# Mutating a minibinder against a STAS-like protein

The target is a STAS-like domain-containing protein from an unclassified Mucilaginibacter.

Target sequence: MSIKIVEVINSRNAMFHPDGLKLYTAIINELNNGAKKVQVDFSDIMVLTTQFLNASFGKLMMEKGMVYFYDKVDVISTDHLKTYNEKFNWVVDNIKNKDSYKPFLNMALS

Starting binder: SSEKKLKKAVEFVREVLKRILELIEKKKKEGKKSEDEIIDEAFFEALREFGLSPFGFDPDEPYLELFEPFFKNDELVEEFKKEFMEKLEKIFKR

Predicted starting complex, target first:
């Protein structure tokens, strides 16, 4: 099953946390409907931030695990996004280092 | 109250977005990085300055409950996105 990001977020700018959540929800919905694998299509995306990826792929990885992510999600059409791999790797690294951010959470909650 | 939580969330989001735009302007004036790098770094740095996790949605971290009232309000989210993009385009003269 293929999910085209520009259609999910109605924008070519994959920048904002709430839009990353929309992509996450679209992926989960397809998987819950029985899809064995979901293609996520970056065609026509102009701007990509690590924050968008954290809210979409990062959220899925944290909730279901890395093995589940790689088994269920196939990322396509990223060649025009020259820094995509760097940003994806940053998302993975952030997950591995998530405990280093906990002091800042306490400040935001107080 | 739900109204108080929404107001607090809106005020906090406004300050974060304002800071992102300030960092983008500063980094653009430095003239050393691509638009793509500037935007991504500004988002990351601003979130860290405000003590926010880059994930924001860790099931064991209830921090998203602070922002959830805002994220559920599609009209406000789209309004803030539009305002941010208009300002961003002026910075890069697009």
């Amino acid at each position: 099953m293929s999910i085209k990001i520009v259609e999910v977020i109605n924008s070519r700018n994959a920048m904002f946390h709430p839009d990353g959540l929309k992509l996450y929800t679209a992926i989960i919905n397809e998987l819950n409907n029985g899809a064995k694998k979901v293609q996520v299509d970056f065609s026509d995306i102009m701007v990509l931030t690590t924050q968008f990826l954290n809210a979409s792929f990062g959220k899925l990885m944290m909730e279901k695990g890395m093995v589940y992510f790689y088994d269920k999600v196939d990322v396509i059409s990223t060649d025009h996004l020259k820094t995509y791999n760097e940003k994806f790797n940053w998302v993975v690294d952030n997950i591995k280092n998530k405990d280093s951010y906990k002091p800042f959470l306490n400040m935001a909650l107080s | 109250s739900s109204e108080k939580k929404l107001k607090k969330a809106v005020e906090f989001v406004r300050e974060v977005l304002k800071r992102i735009l300030e960092l983008i302007e500063k980094k653009k004036k430095e003239g050393k990085k691509s638009e793509d790098e500037i935007i991504d770094e500004a988002f990351f740095e601003a979130l860290r300055e405000f003590g926010l996790s880059p994930f924001g949605f860790d099931p064991d971290e209830p921090y998203l409950e602070l922002f959830e009232p805002f994220f559920k309000n599609d009209e406000l989210v789209e309004e803030f996105k539009k305002e941010f993009m208009e300002k961003l385009e002026k910075i890069f003269k697009r």

Every structure and binding outcome here is computed, not measured.

## Aspartate 40 to glutamine, phenylalanine 71 to glutamine

In the starting binder, our first template, Asp40 hydrogen-bonds to the target's Thr50 and rests against its Thr49 and Lys87. Binder Phe71 lies on target His17 and Pro18.

Given these mutations, the model expects greatly diminished binding. It cannot place the mutant reliably, so contacts do not reveal which change matters. The template stays.

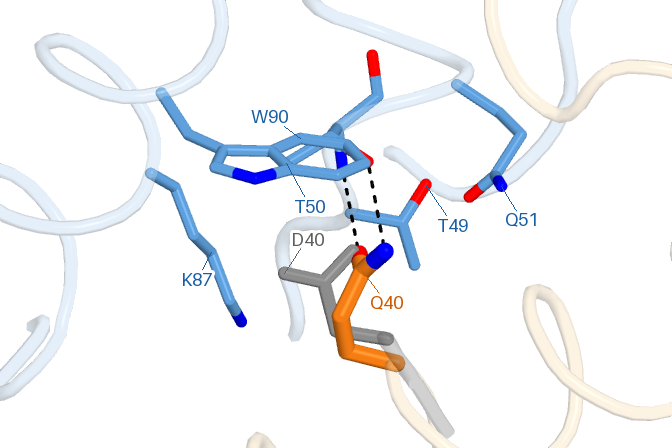
Aspartate 40 to glutamine near target Thr49, Thr50 and Lys87, with the old side chain gray, the new one orange and target residues blue. Each close-up shows one of several predicted models, with close polar atoms joined by dashes; the text goes by what most predictions agree on, which may be fewer bonds.

## Aspartate 40 to glutamate, phenylalanine 50 to leucine, phenylalanine 57 to methionine, phenylalanine 71 to arginine

Binder Asp40 and Phe71 change again, along with Phe50, which has no stable contact, and Phe57, which touches target Lys59.

Predicted binding is severely impaired, again with no trustworthy placement. Both discarded mutants alter positions 40 and 71, suggesting that the short carboxylate, the aromatic ring or both are important.

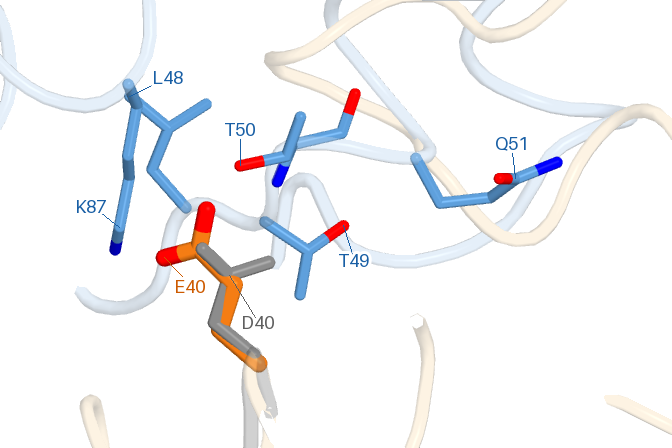
Aspartate 40 to glutamate, overlaid on the earlier pose near target Thr49, Thr50 and Lys87.

## Glutamate 61 to alanine

Glu61 sits in a binder loop without a regular target partner. For this mutant, predicted binding persists about unchanged. The alanine only grazes target Leu105, so little seems gained or lost, and it is not kept.

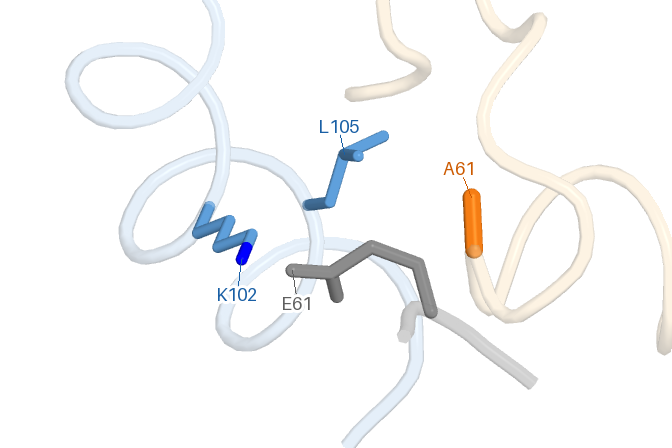
Glutamate 61 to alanine near target Lys102 and Leu105.

## Aspartate 58 to leucine

Asp58, in the same loop, also lacks a lasting contact. Following this mutation, the target is expected to be bound about as well as by the template. Leucine reaches target Met62 and Lys98, and binder Leu66 meets target Leu109, yet the added packing brings no clear benefit. The template stands.

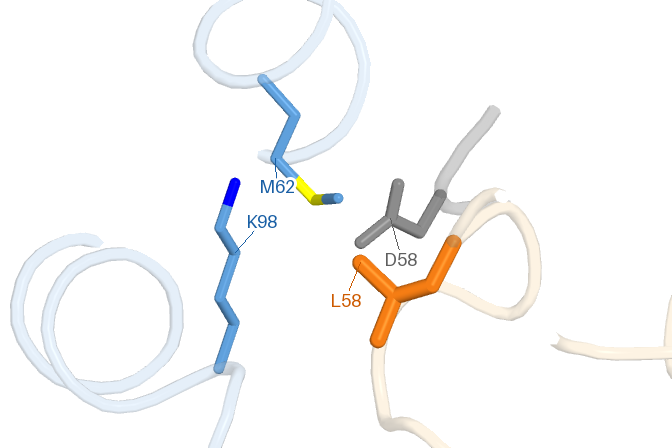
Aspartate 58 to leucine beside target Met62 and Lys98.

## Valine 77 to isoleucine

Val77, on the binder's fourth helix, rests on target Pro18. Given isoleucine, the model expects essentially unaltered binding. The same contact remains, so the extra carbon apparently adds little. Valine stays.

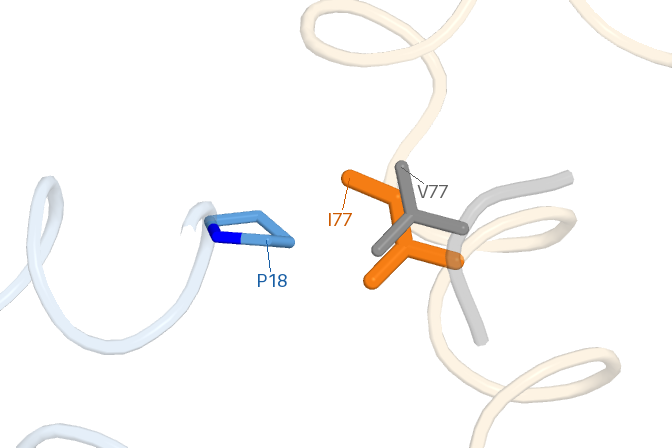
Valine 77 to isoleucine beside target Pro18.

## Phenylalanine 57 to leucine

The binder's loop residue Phe57 leans on target Lys59. In predicted binding, the leucine mutant is about unchanged.

The binder shifts, bringing the leucine to target His17, binder Ile39 to target Val47, and binder Phe55 to target Thr50 and Asn54. These contacts may offset the missing ring. The mutation is not adopted.

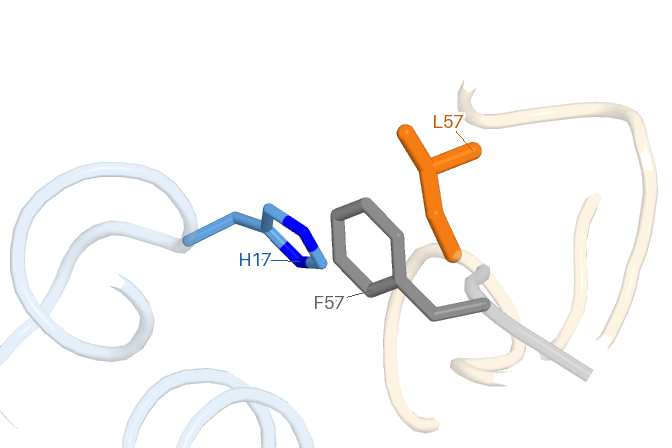
Phenylalanine 57 to leucine near target His17, with the old binder overlaid on the new pose.

## Methionine 85 to glutamate

Met85, on the binder's fourth helix, lies against target Asn13, Met15 and Phe16. For this mutant, modelled binding improves, and it becomes the template.

Glutamate hydrogen-bonds to target Ser11 and Asn13, polar loop residues that probably suit a carboxylate better than a greasy methionine. Binder Lys81 also bonds to the backbone of target Ile9, and binder Ile39 and Leu88 meet target Val47 and Met15, respectively, while binder Leu47 loosens from target Gln51.

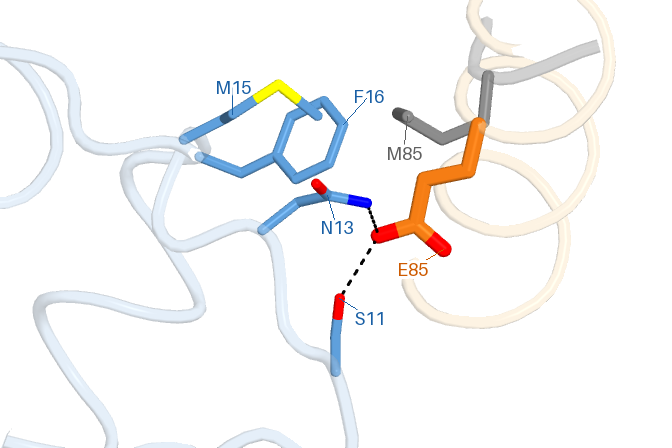
Methionine 85 to glutamate among target Ser11, Asn13, Met15 and Phe16.

## Leucine 52 to histidine, phenylalanine 84 to glutamine

Binder Leu52 brushes target Phe104, while binder Phe84 covers target Met15 and Phe16. Following these mutations, the target is predicted to be bound worse than by the template.

The histidine finds no stable partner, and the glutamine keeps only target Phe16. A polar amide is probably a poor cover for this hydrophobic patch, although the two mutations are not separated.

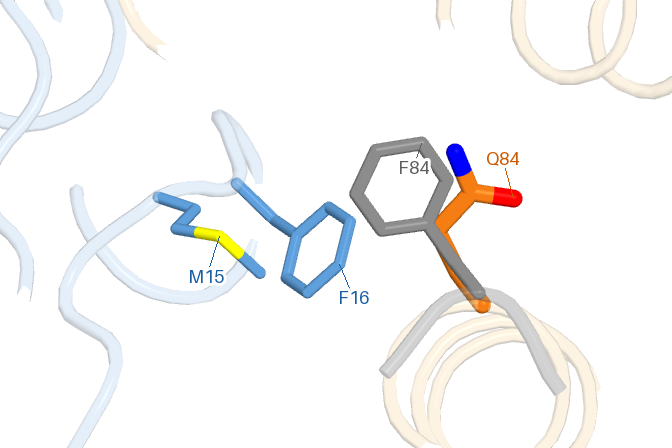
Phenylalanine 84 to glutamine beside target Met15 and Phe16.

## Leucine 47 to arginine, phenylalanine 55 to leucine, aspartate 58 to leucine, glutamate 61 to aspartate

Binder Phe55 contacts target Asn54, Asn94 and Tyr101. Binder Leu47 and Asp58 merely skim target Gln51 and Lys98, respectively, and binder Glu61 has no regular partner. Given all four mutations, the model expects improved binding, making this the new template.

Binder Arg47 hydrogen-bonds to target Gln51. Binder Leu55 nestles against target Thr50, Trp90 and Asn94, while its backbone bonds to target Thr50, Gln51 and Asn54. Binder Leu58 settles among target Asn54, Gly58, Met62, Ile95 and Lys98. Elsewhere in the binder, Pro54 and Gly56 gain backbone hydrogen bonds, Asp61 stays free, and Asp40 loses a bond to target Thr50.

The loop appears to fit more closely. Since leucine 58 alone made no clear difference earlier, the gain probably depends on other changes or on the combination.

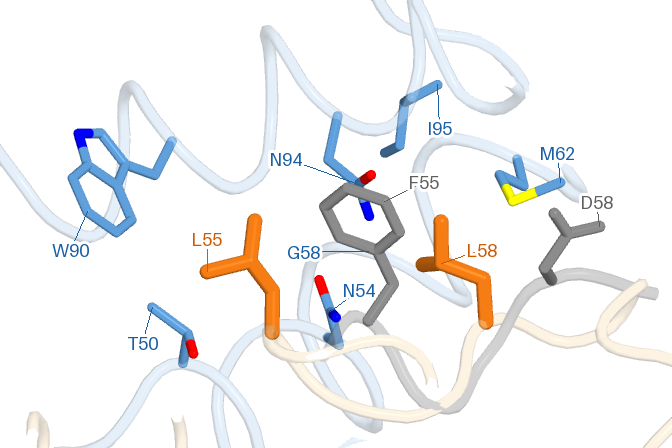
Phenylalanine 55 and aspartate 58 to leucine near target Met62, Trp90 and Ile95, with the old binder overlaid on the new pose.

## Arginine 47 to histidine, tyrosine 63 to isoleucine, phenylalanine 71 to methionine, valine 77 to isoleucine

In the binder, Arg47 bonds to target Gln51, Tyr63 has no stable contact, Phe71 touches target His17 and Pro18, and Val77 shares that proline. The mutant's predicted binding is impaired, and it is dropped.

Methionine and isoleucine 77 retain their partners and position 63 stays free, but histidine loses the hydrogen bond. Its shorter reach may contribute, as may losing the ring at 71.

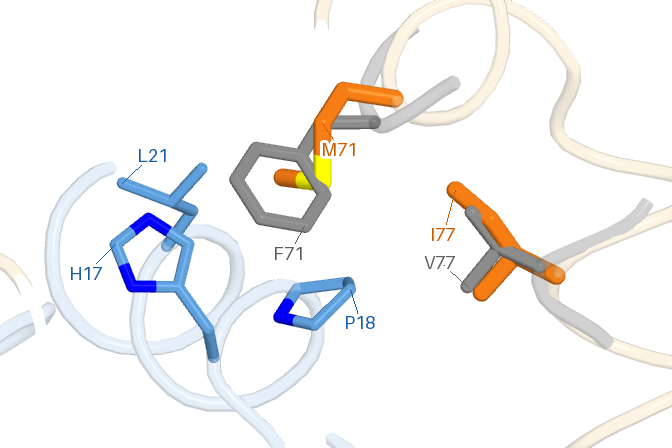
Phenylalanine 71 to methionine and valine 77 to isoleucine near target His17, Pro18 and Leu21.

## Phenylalanine 57 to leucine, on the current template

Binder Phe57 now rests on target His17. For the leucine mutant, computed binding deteriorates.

Leucine only grazes target Asn54 and Ala55, and binder Pro54 and Leu55 lose backbone bonds to target Gln51 and Thr50, respectively. This swap was tolerated earlier, so the ring may specifically support the rearranged loop. Phenylalanine stays.

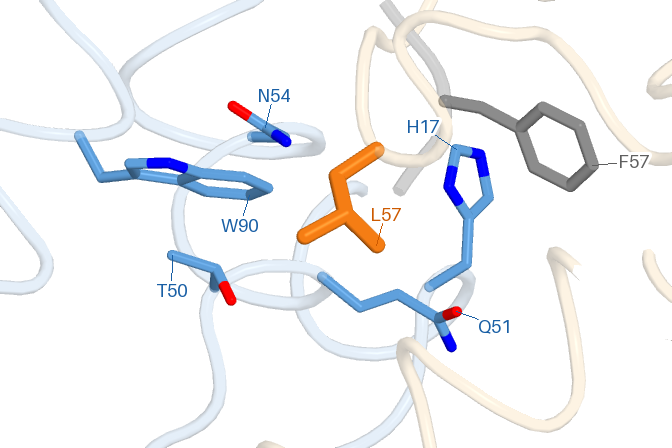
Phenylalanine 57 to leucine near target His17, Gln51 and Asn54.

## Arginine 47 to glutamine, leucine 58 to alanine, lysine 81 to methionine, arginine 94 to alanine

On the binder, Arg47 bonds to target Gln51, Leu58 sits against target Met62 and Ile95, Lys81 forms a salt bridge with target Asp19, and Arg94 touches target Met46. Following these mutations, the target is expected to be bound far worse than by the template.

Glutamine preserves the hydrogen bond, but both alanines give up their packing. Methionine loses the salt bridge and the bond to target Ile9. Lost hydrophobic burial and lost charge pairing plausibly both contribute.

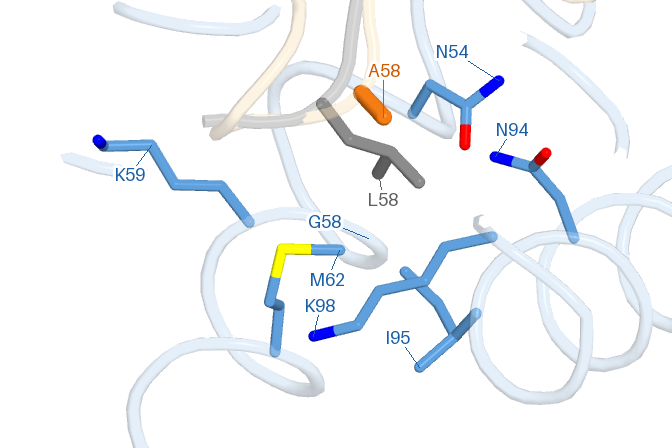
Leucine 58 to alanine among target Asn54, Met62, Ile95 and Lys98.

## Leucine 66 to alanine

Leu66, on the binder's third helix, makes no persistent target contact. Given alanine, the model expects roughly unaltered binding. Alanine makes none either, consistent with a peripheral position. The template is retained.

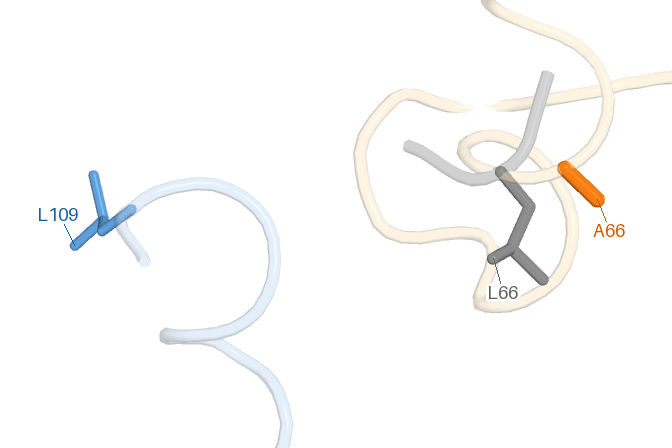
Leucine 66 to alanine near target Leu109.

## Arginine 94 to glutamine

The binder's terminal Arg94 touches target Met46. In predicted binding, this mutant is about unchanged. The contact disappears, suggesting it contributes little, and the mutation is not carried forward.

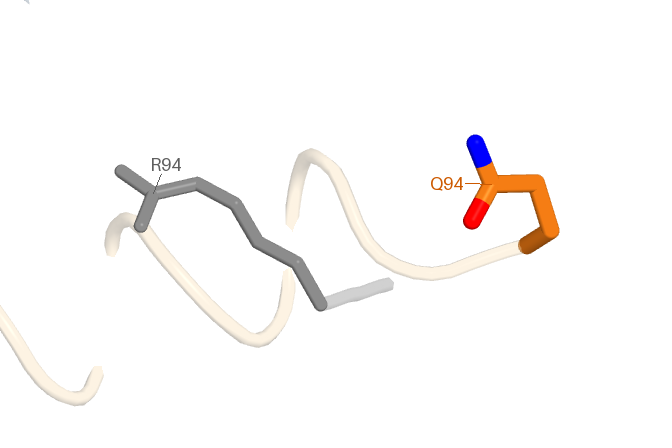
Arginine 94 to glutamine, with the old binder overlaid on the new pose and no target residue close enough to draw.

## Phenylalanine 57 to glutamine

This mutation replaces the binder ring that lies on target His17. For the glutamine mutant, modelled binding deteriorates.

Glutamine makes only glancing contacts. Binder Pro54 and Leu55 lose their backbone bonds to target Gln51, again suggesting that the ring helps seat its neighbors. The template stays.

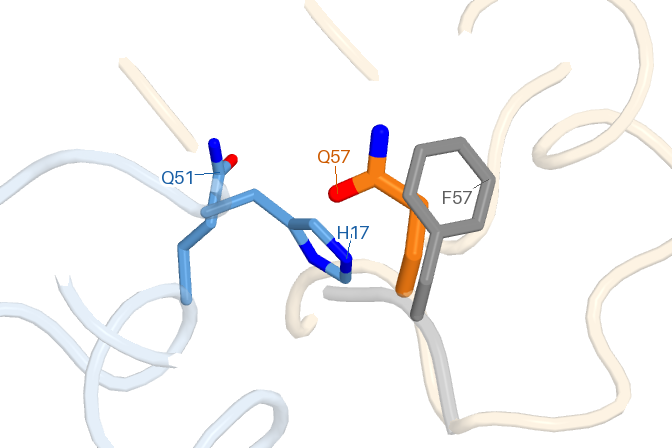
Phenylalanine 57 to glutamine near target His17 and Gln51.

## Proline 54 to asparagine, leucine 55 to tyrosine, aspartate 60 to glutamate, phenylalanine 84 to methionine

Binder Pro54 and Leu55 make backbone bonds to the target helix around Gln51. Binder Asp60 pairs with target Lys98, and binder Phe84 covers target Met15 and Phe16. Following these mutations, the target is predicted to be held less well than by the template.

Asparagine loses the bond to target Gln51, tyrosine keeps only target Asn54 and Asn94, glutamate loses the salt bridge, and methionine misses target Met15. Tyrosine may be too bulky for leucine's place, but no single cause is isolated.

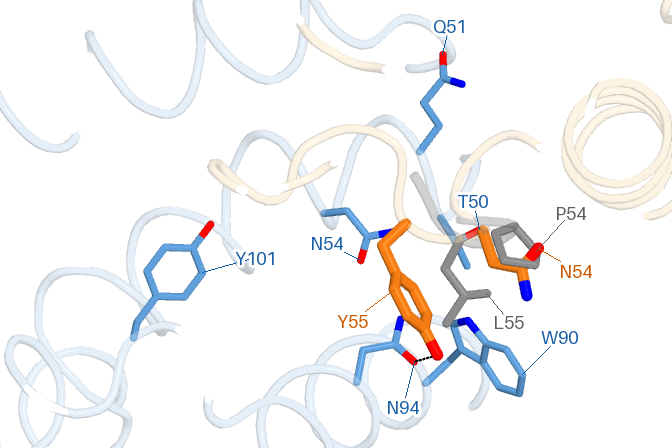
Leucine 55 to tyrosine and proline 54 to asparagine near target Gln51, Asn54, Trp90 and Asn94.

## Phenylalanine 50 to methionine, phenylalanine 57 to lysine

Binder Phe50 has no regular partner, while binder Phe57 contacts target His17. Given these mutations, the model expects diminished binding, so neither is kept.

The binder shifts. Methionine stays free, and lysine moves to target Trp90, Asn94 and Tyr101. Binder Pro54 and Leu55 lose backbone bonds, as with the other replacements of Phe57 on this template, making the lysine the likelier cause.

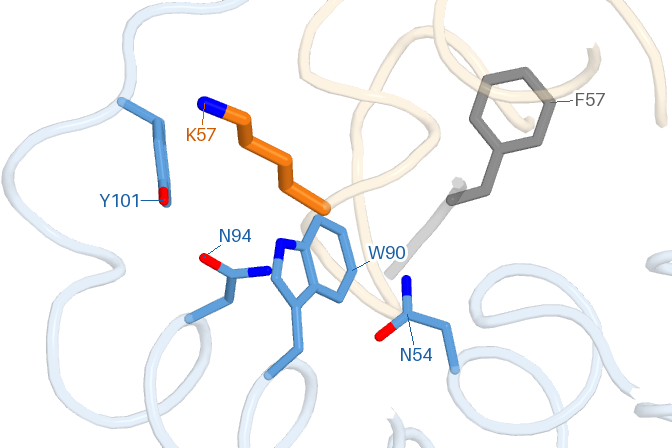
Phenylalanine 57 to lysine near target Trp90, Asn94 and Tyr101, with the old binder overlaid on the new pose.

## Leucine 58 to aspartate, aspartate 61 to arginine, tyrosine 63 to glutamate, leucine 66 to glutamate

Of these binder residues, only Leu58 consistently touches the target, around its Met62 and Ile95. The mutant's predicted binding is severely impaired, and the template stands.

Aspartate loses that packing, and the loop sheds backbone bonds. Of the other new residues, only Glu66 even brushes the target, at Leu109. A charge is costly to bury, which may unseat the loop, though the other mutations could contribute.

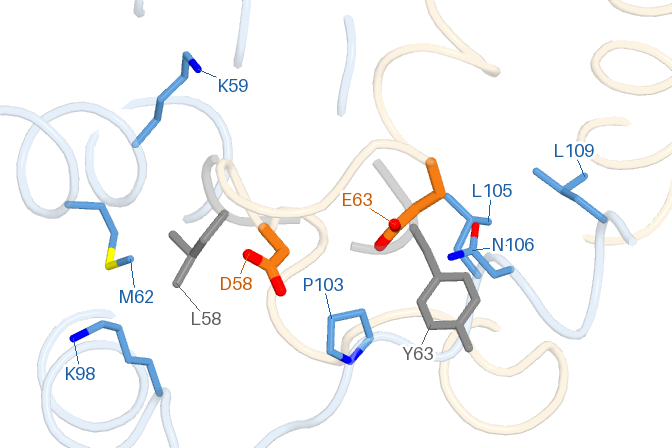
Leucine 58 to aspartate and tyrosine 63 to glutamate near target Met62, Lys98 and Leu105.

## Leucine 17 to glutamate, isoleucine 39 to valine

Leu17, on the binder's first helix, skims target Phe16. Ile39, on its second, contacts target Met15 and Val47. For this mutant, predicted binding improves, and both mutations are kept.

Both new residues retain the old partners. Binder Asp36 gains contact with target Val47, while binder Pro54 loses its bond to target Gln51. These small changes do not clearly explain the gain.

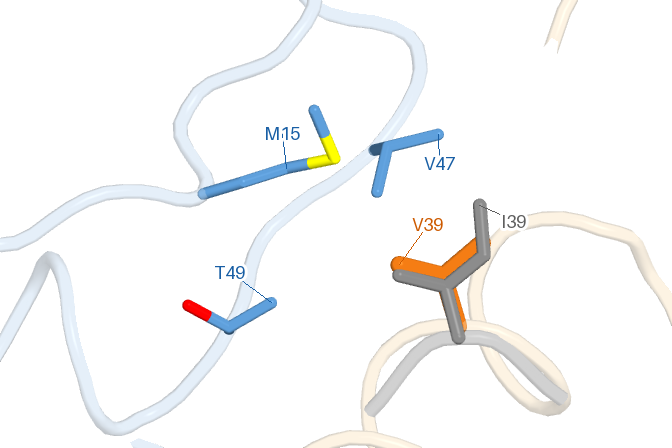
Isoleucine 39 to valine near target Met15, Val47 and Thr49.

## What this target wants from a binder

That last mutant is the best design, predicted to bind far better than the start. It carries Glu17, Val39, Arg47, Leu55, Leu58, Asp61 and Glu85.

Final binder: SSEKKLKKAVEFVREVEKRILELIEKKKKEGKKSEDEIVDEAFFEARREFGLSPLGFLPDDPYLELFEPFFKNDELVEEFKKEFEEKLEKIFKR

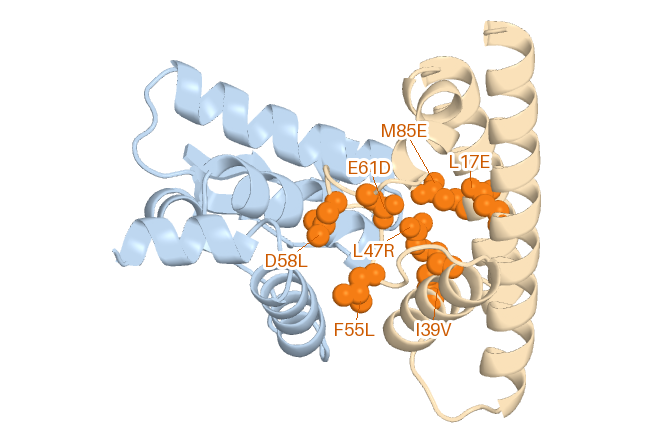
The final complex, with the target pale blue, the binder pale orange and side chains that differ from the start as orange spheres.

The predictions favor hydrophobic cover for target Met15 and Phe16, supplied chiefly by binder Val39, Phe43 and Phe84, with binder Phe71 on target His17 and Pro18. Polar partners flank this cover: binder Glu85 for target Ser11 and Asn13, binder Lys81 for target Asp19, binder Arg47 for target Gln51, and binder Asp36 and Asp40 near target Lys87 and Thr50. Only the gain from Glu85 is traced to a single mutation.

In the binder's loop, the predictions favor leucines at 55 and 58 with phenylalanine at 57, an arrangement that appears to hold the backbone within hydrogen-bonding reach of the target helix. Binder positions 61, 66, 77 and 94 tolerate the single swaps tried.

The predictions argue against replacing Phe57 once that loop is seated. With less certainty, because these mutations came in groups, they also disfavor a tiny or charged residue at 58, tyrosine at 55, and giving up the binder's Asp40, Phe71, Lys81 or Phe84.